Designing a minibinder for a riboflavin biosynthesis intermediates N-glycosidase

How does a small helical protein grip a surface that mixes oily side chains with charged ones, much of it on loops? Covering a hydrophobic patch is favorable, but taking water away from a charge is costly unless a partner replaces it. That is the problem posed by this site on the riboflavin biosynthesis intermediates N-glycosidase of a Chloroflexota bacterium. All structures and binding outcomes here are computed, not measured.

The target sequence: MARRDRVTLNIASYSDDPRARLLSAFAHTPFVLRCGEREIRCESVEGFWQGLKFPEDSAERERIFGLWGLDAKRAGASAPSSEAIDFCGERVARGGPAHHALAERATRAKLGQNEEVRRALIETVGLTLTHELVDESGAPVPDSRTLPAAVFCAIWTKLRDEISSQGARDDTSRLA

The starting binder, 72 residues long: SIERLKRAIKYFLEKQYGDKLSEEDIEKIAEAYKNGDKEKIKEIMKSKGLEEQIQIFLPYADLMDFILGNND

In the starting model, the binder's helix 1 lies along the target loop bearing Glu136 and Gly138. Its helix 4 meets the target's loop residues Tyr14, Phe26 and Leu133 and the helical stretch from Leu70 to Ala77. Each candidate is built from, and compared with, the baseline, meaning the best design so far.

The binder's Phe66, in helix 4, rests against the target's Leu70, Lys73, Arg74 and Ala77. Should I expect Phe66 to Tyr to boost binding?

Result: No, expect a decline. The model cannot place this candidate reliably, so its contacts are unknown. The added hydroxyl may be awkward to fit among the hydrocarbon parts of those target side chains. Phe66 stays.

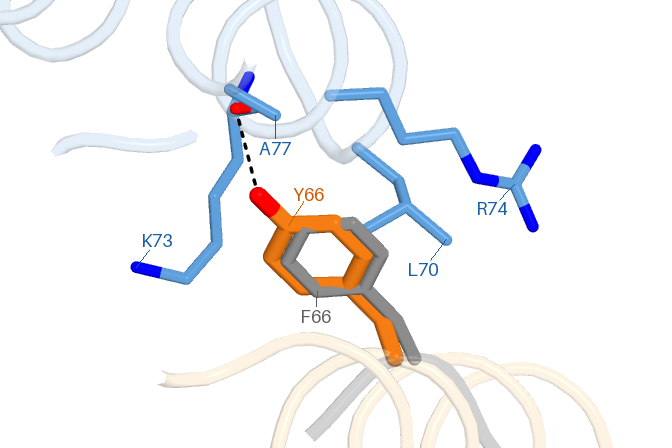
Phe66 to Tyr beside the target's Leu70, Lys73, Arg74 and Ala77, with the old side chain gray, the new one orange and target residues blue. Dashes in these pictures mark polar contacts in a single prediction; the text counts only contacts that most of the models share.

The binder's Tyr11, in helix 1, lies on the target's Gly138, while its Leu63, in helix 4, sits among the target's Tyr14, Phe26, Lys73 and Leu133. Is a candidate with Tyr11 to Phe and Leu63 to Val likely to gain or lose affinity?

Result: Likely to lose affinity, so neither is kept. No dependable arrangement emerges. Valine is shorter than leucine and less suited to a helix, but the lost Tyr11 hydroxyl could also matter.

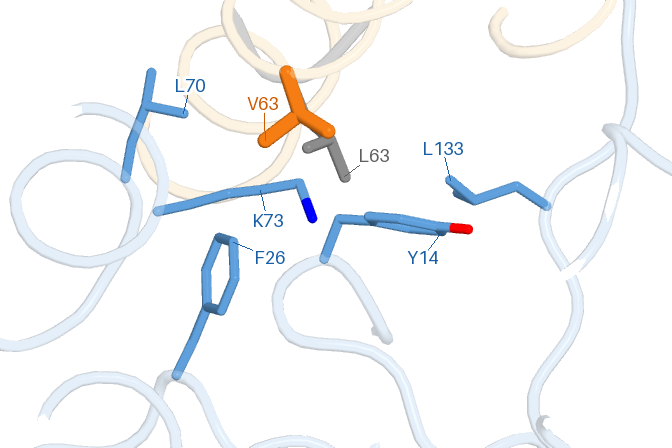
Leu63 to Val with the target's Tyr14, Phe26, Leu70, Lys73 and Leu133.

The binder's Gln16, in helix 1, only grazes the target's Asp16. Is predicted binding gained or reduced with Gln16 to Arg?

Result: Gained, and this becomes the baseline. Arg16 forms a salt bridge with the target's Asp16, lies against both it and Tyr14, and hydrogen-bonds to the Tyr14 backbone. Arginine's reach and positive charge probably turn a glancing contact into an anchor on this loop.

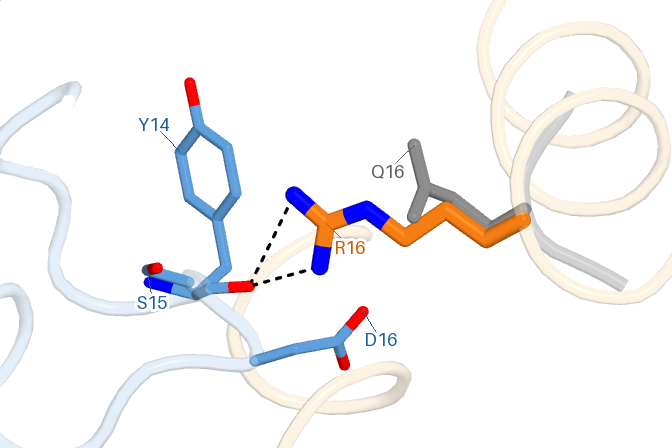
Gln16 to Arg with the target's Tyr14, Ser15 and Asp16.

The binder's Leu63 still nestles among the target's Tyr14, Phe26, Lys73 and Leu133. Is the Leu63 to Gln candidate predicted to bind worse than the baseline?

Result: Yes, far worse, and it is dropped. Gln63 hydrogen-bonds to the target's Ser13 and still meets Phe26, but leaves Tyr14, Lys73 and Leu133. The hydrogen bond seems a poor trade for that hydrophobic packing.

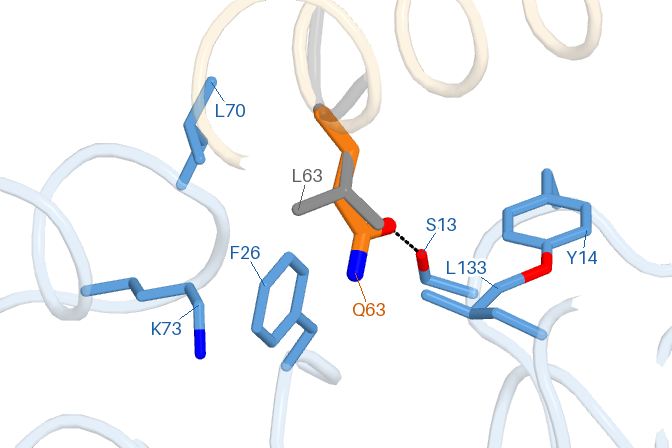
Leu63 to Gln with the target's Ser13, Tyr14, Phe26, Lys73 and Leu133.

The binder's Ile67 lies a helical turn beyond Leu63, and both touch the target's Leu133. Should I expect Leu63 to Asp with Ile67 to Met to boost binding?

Result: No, expect a steep decline. The model finds no trustworthy complex, and the pair is discarded. A short, charged aspartate in a largely oily pocket is the natural suspect, though this candidate alone cannot separate the mutations.

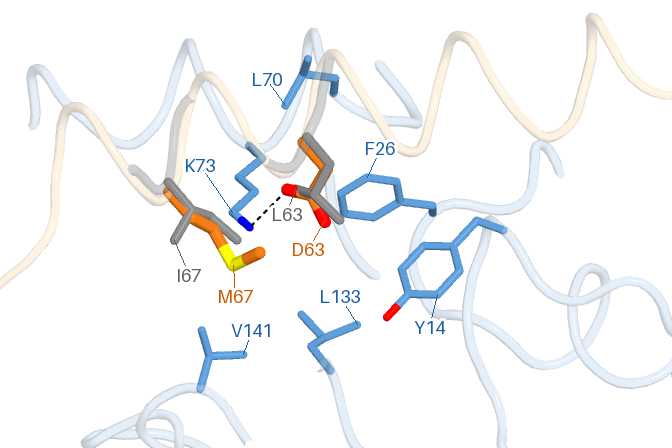
Leu63 to Asp and Ile67 to Met with the target's Tyr14, Phe26, Lys73, Leu133 and Val141.

Besides its hydrophobic partners, the binder's Leu63 touches the target's positively charged Lys73. Is the Leu63 to Glu candidate likely to gain or lose affinity?

Result: Likely to lose affinity, so leucine stays. Glu63 makes a salt bridge to Lys73 and keeps Phe26 and Leu133, but loses Tyr14. The binder's Tyr60 and Phe66 pick up contact with the target's Leu133 and Ala77, respectively. The charge pairing may explain why the loss is smaller than with glutamine, yet it apparently cannot replace leucine's fit.

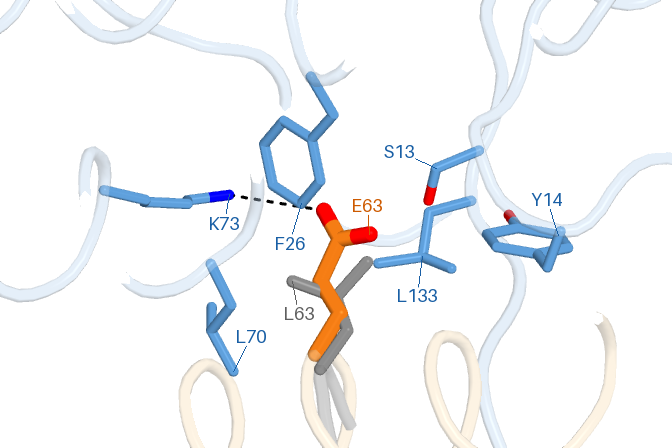
Leu63 to Glu with the target's Tyr14, Phe26, Lys73 and Leu133.

The binder's Tyr11 covers the target's Gly138, and its Leu63 fills the pocket between Tyr14, Phe26, Lys73 and Leu133. Is predicted binding gained or reduced with Tyr11 to Met and Leu63 to Met?

Result: Reduced, and both are rejected. Met11 settles on the target's Glu136 instead. Met63 meets Phe26, Leu70 and Lys73 but not Tyr14 or Leu133, and the binder's Asp62 now touches Leu70. Shape may matter as well as oiliness, but either mutation could be responsible.

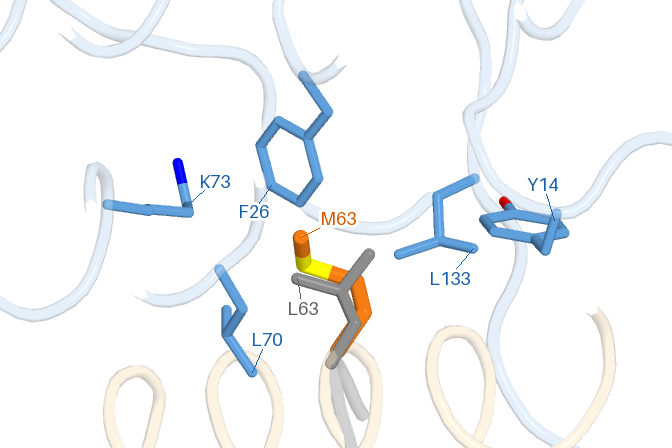
Leu63 to Met with the target's Tyr14, Phe26, Leu70, Lys73 and Leu133.

The binder's Ile2, at the start of helix 1, has no lasting contact with the target. Is the Ile2 to Glu candidate predicted to bind worse than the baseline?

Result: No, it is about equivalent. Glu2 also stays clear of the target, which probably explains the indifference. The baseline stands.

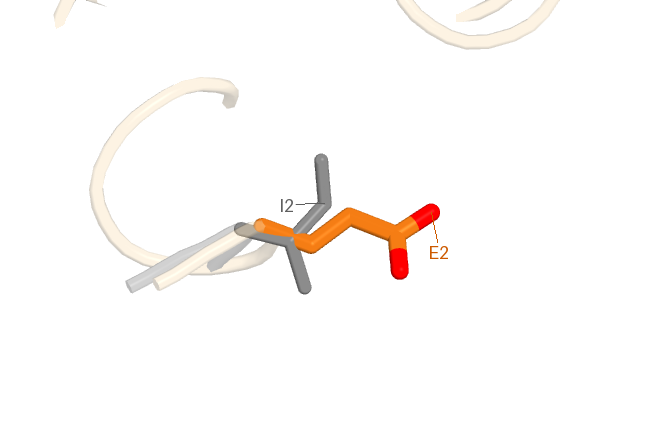
Ile2 to Glu, with no target residue near enough to draw.

The binder's Ile67, in helix 4, leans on the target's Leu133. Should I expect Ile67 to Met, by itself, to boost binding?

Result: No, expect essentially no change, and Ile67 stays. Met67 brushes the target's Lys73, Leu133 and Val141, perhaps trading a firm contact for lighter ones. This tolerance points to Asp63 as the main cause of the earlier steep decline.

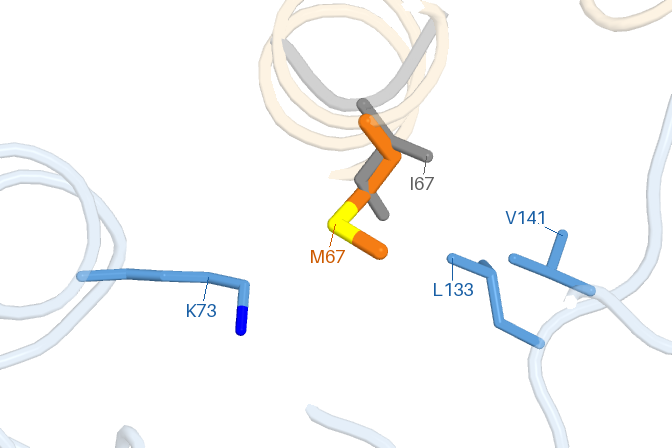
Ile67 to Met with the target's Lys73, Leu133 and Val141.

The binder's Ala8, in helix 1, sits against the target's Glu136. Is the Ala8 to Gly candidate likely to gain or lose affinity?

Result: Likely neither; affinity probably holds. Gly8 only skims Glu136, while the binder's Met64 comes into contact with it, possibly making up for the missing methyl group. Ala8 is retained.

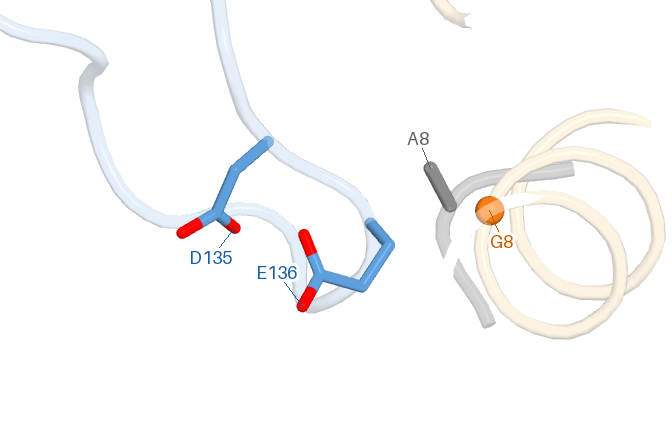
Ala8 to Gly with the target's Asp135 and Glu136.

Neither the binder's Lys38, in helix 3, nor its Gln53, in helix 4, has a persistent target contact. Is predicted binding gained or reduced with Lys38 to Val and Gln53 to Lys?

Result: Gained, and both enter the baseline. Lys53 forms a salt bridge with the target's Asp16, and the binder's Tyr17 now hydrogen-bonds to it. Arg16 packs less closely on that aspartate but keeps its salt bridge. Val38 stays off the target, so the new charge pairing is the likelier cause, though neither mutation is tested alone.

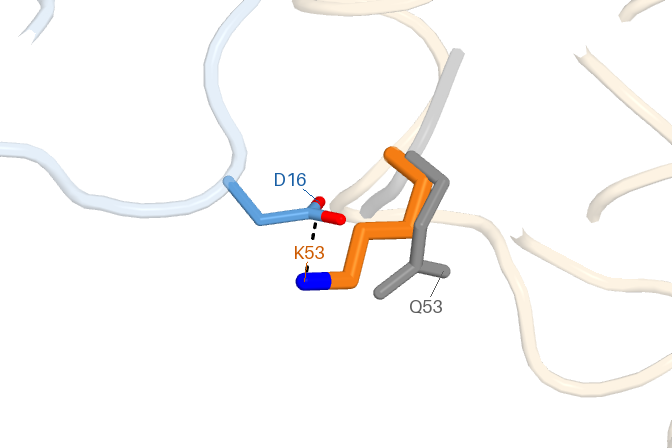
Gln53 to Lys with the target's Asp16.

The binder's Arg16 holds the target's Asp16 and the Tyr14 backbone, while its Phe66 lies along Leu70, Lys73, Arg74 and Ala77. Is a candidate with Arg16 to Asn and Phe66 to Tyr predicted to bind worse than the baseline?

Result: Yes, far worse, and it is dropped. The short, neutral Asn16 falls out of contact, and Tyr66 keeps its neighbors except Ala77. The binder's Tyr17 also loses its bond to the target's Asp16, and its Ile67 leaves Leu133. Earlier single mutations favor both Arg16 and Phe66, so each replacement probably contributes.

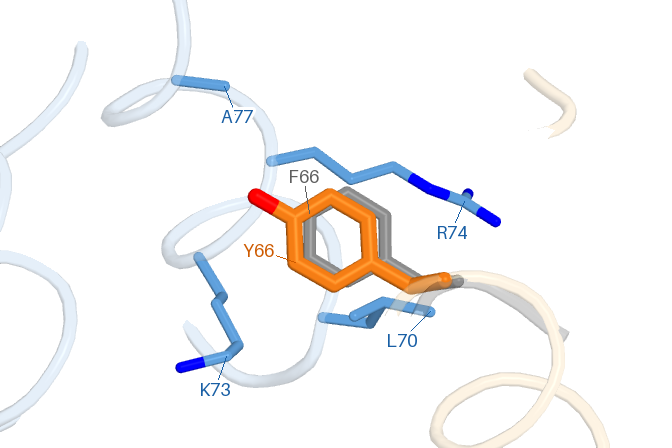
Phe66 to Tyr with the target's Leu70, Lys73, Arg74 and Ala77.

The binder's Pro59, within helix 4, makes no regular contact with the target. Should I expect Pro59 to Glu to boost binding?

Result: Yes, a boost is likely, and this is the new baseline. Glu59 hydrogen-bonds to the target's Ser13 and lies against Ser13 and Tyr14. The binder's Tyr60 gains a hydrogen bond to the target's Val134 backbone, and its Leu63 settles against Leu133, while its Arg4 and Ile56 lose packing with Glu136 and Asp16, respectively. Glutamate probably helps by reaching Ser13 without sacrificing leucine's pocket, and removing proline may also make the helix more regular.

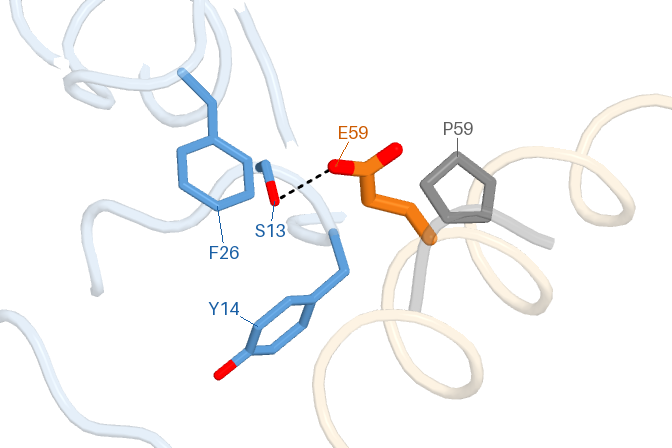
Pro59 to Glu with the target's Ser13, Tyr14 and Phe26.

The binder's Lys6, in helix 1, does not engage the target. Is the Lys6 to Leu candidate likely to gain or lose affinity?

Result: Likely neither; affinity probably holds. Leu6 finds no partner either, and although the binder's Arg16 packs closer to the target's Asp16, no benefit shows. Lys6 stays.

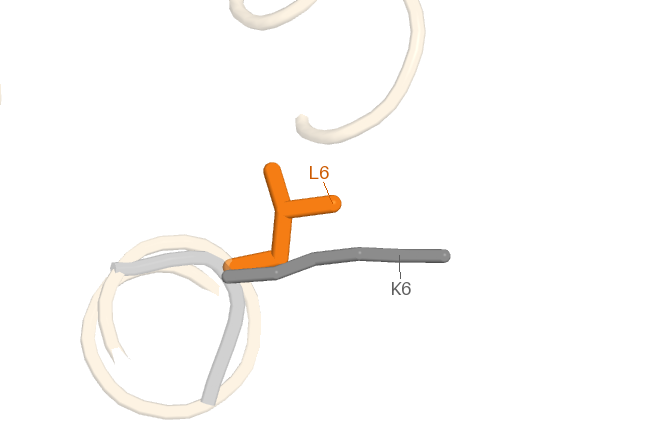
Lys6 to Leu, with no target residue close enough to show.

The binder's Tyr17, in helix 1, hydrogen-bonds to the target's Asp16. Is predicted binding gained or reduced with Tyr17 to His?

Result: Greatly reduced, so Tyr17 stays. His17 still bonds to the aspartate, but the binder's Arg16 loses both its salt bridge and its bond to the target's Tyr14 backbone. The binder's Ala8 leaves Glu136, and its Leu68 meets Asp135. The shorter ring may keep its own bond only by shifting the binder, at its neighbors' expense.

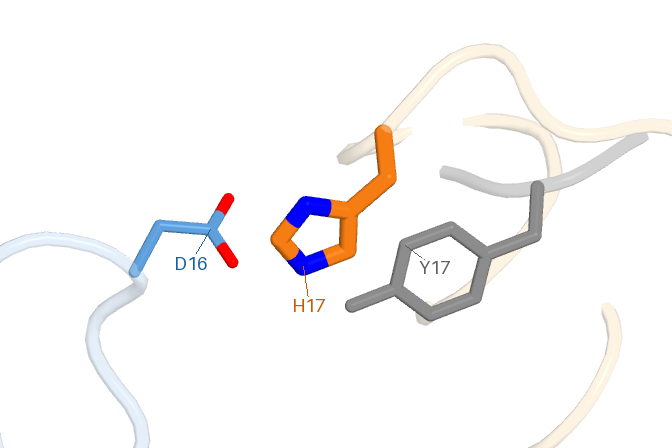
Tyr17 to His with the target's Asp16, the old binder overlaid on the new pose.

The binder's Ile54 and Asp65, both in helix 4, lack stable target contacts. Is a candidate with Ile54 to Val and Asp65 to Ser predicted to bind worse than the baseline?

Result: No, it is roughly equivalent. Neither new side chain reaches the target, which probably explains why. Neither is adopted.

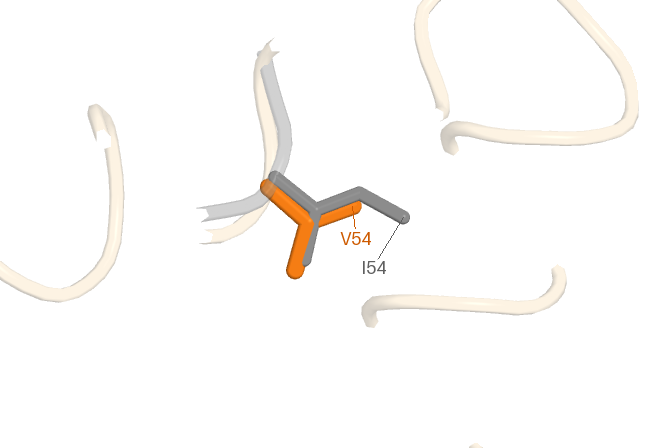
Ile54 to Val, with no target residue within drawing range.

The binder's Glu14, in helix 1, has no consistent partner on the target. Should I expect Glu14 to Lys to boost binding?

Result: No, expect no real change. Lys14 also goes unpaired, though the binder's Arg16 again packs against the target's Asp16. Positive charge seems to help only where it reaches a partner, and Glu14 stays.

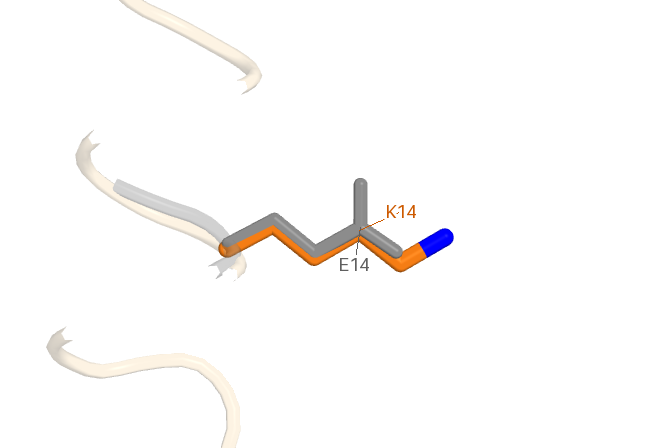
Glu14 to Lys, with no target residue near enough to appear.

The binder's Lys6 and Glu14 both remain out of steady contact. Is a candidate combining Lys6 to Leu and Glu14 to Lys likely to gain or lose affinity?

Result: Likely neither; affinity probably holds. As with each mutation alone, the new side chains miss the target, and the binder's Arg16 packs against the target's Asp16 to no evident effect. The baseline is unchanged.

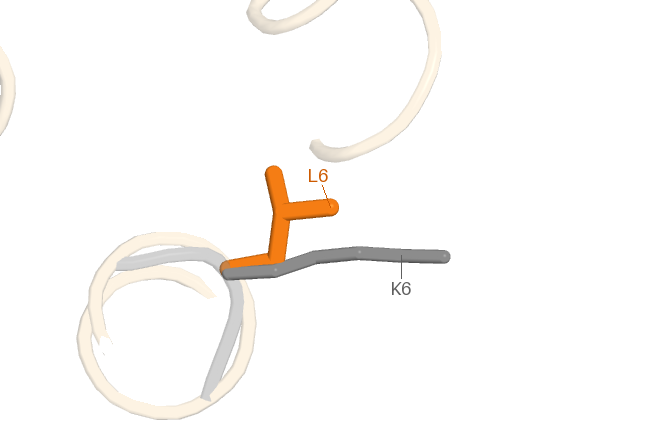
Lys6 to Leu, with no target residue close enough to draw.

The best design overall carries Gln16 to Arg, Lys38 to Val, Gln53 to Lys and Pro59 to Glu. It is predicted to bind far better than the starting binder, with a confidently modelled interface.

Its sequence: SIERLKRAIKYFLEKRYGDKLSEEDIEKIAEAYKNGDVEKIKEIMKSKGLEEKIQIFLEYADLMDFILGNND

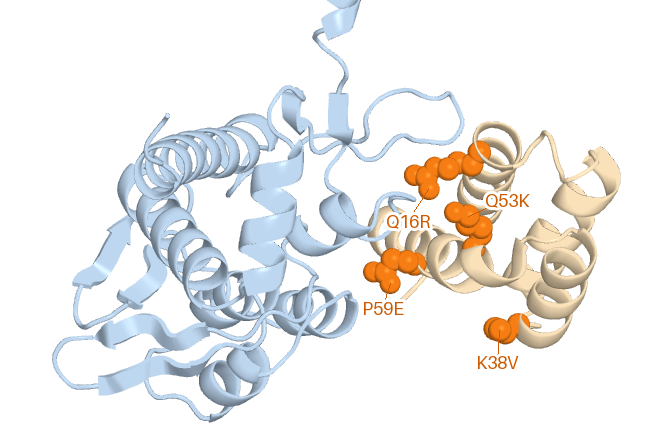
The whole final complex, with the target pale blue, the binder pale orange and side chains that differ from the start as orange spheres.

What, then, does this target want from a binder? The predictions favor a hydrophobic center on helix 4: leucine at binder position 63 among the target's Tyr14, Phe26, Lys73 and Leu133, and phenylalanine at 66 against the helix from Leu70 to Ala77. The binder's Ile56, Tyr60, Met64 and Ile67 extend this cover over Tyr14 and Leu133, and position 67 also tolerates methionine.

Around that center, the predictions favor polar side chains long enough to reach a partner. The binder's Arg16, Tyr17 and Lys53 converge on the target's Asp16, and its Glu59 bonds to Ser13. The binder's Arg4 and Arg7 pair with the target's Glu136, with Tyr11 lying along the same loop, though neither arginine is tested by mutation.

The predictions argue against polar or charged residues at binder position 63, even ones that make a new bond, against tyrosine at 66, and against shorter side chains at 16 or 17. Mutations confined to positions that never reach the target leave predicted binding about where it was.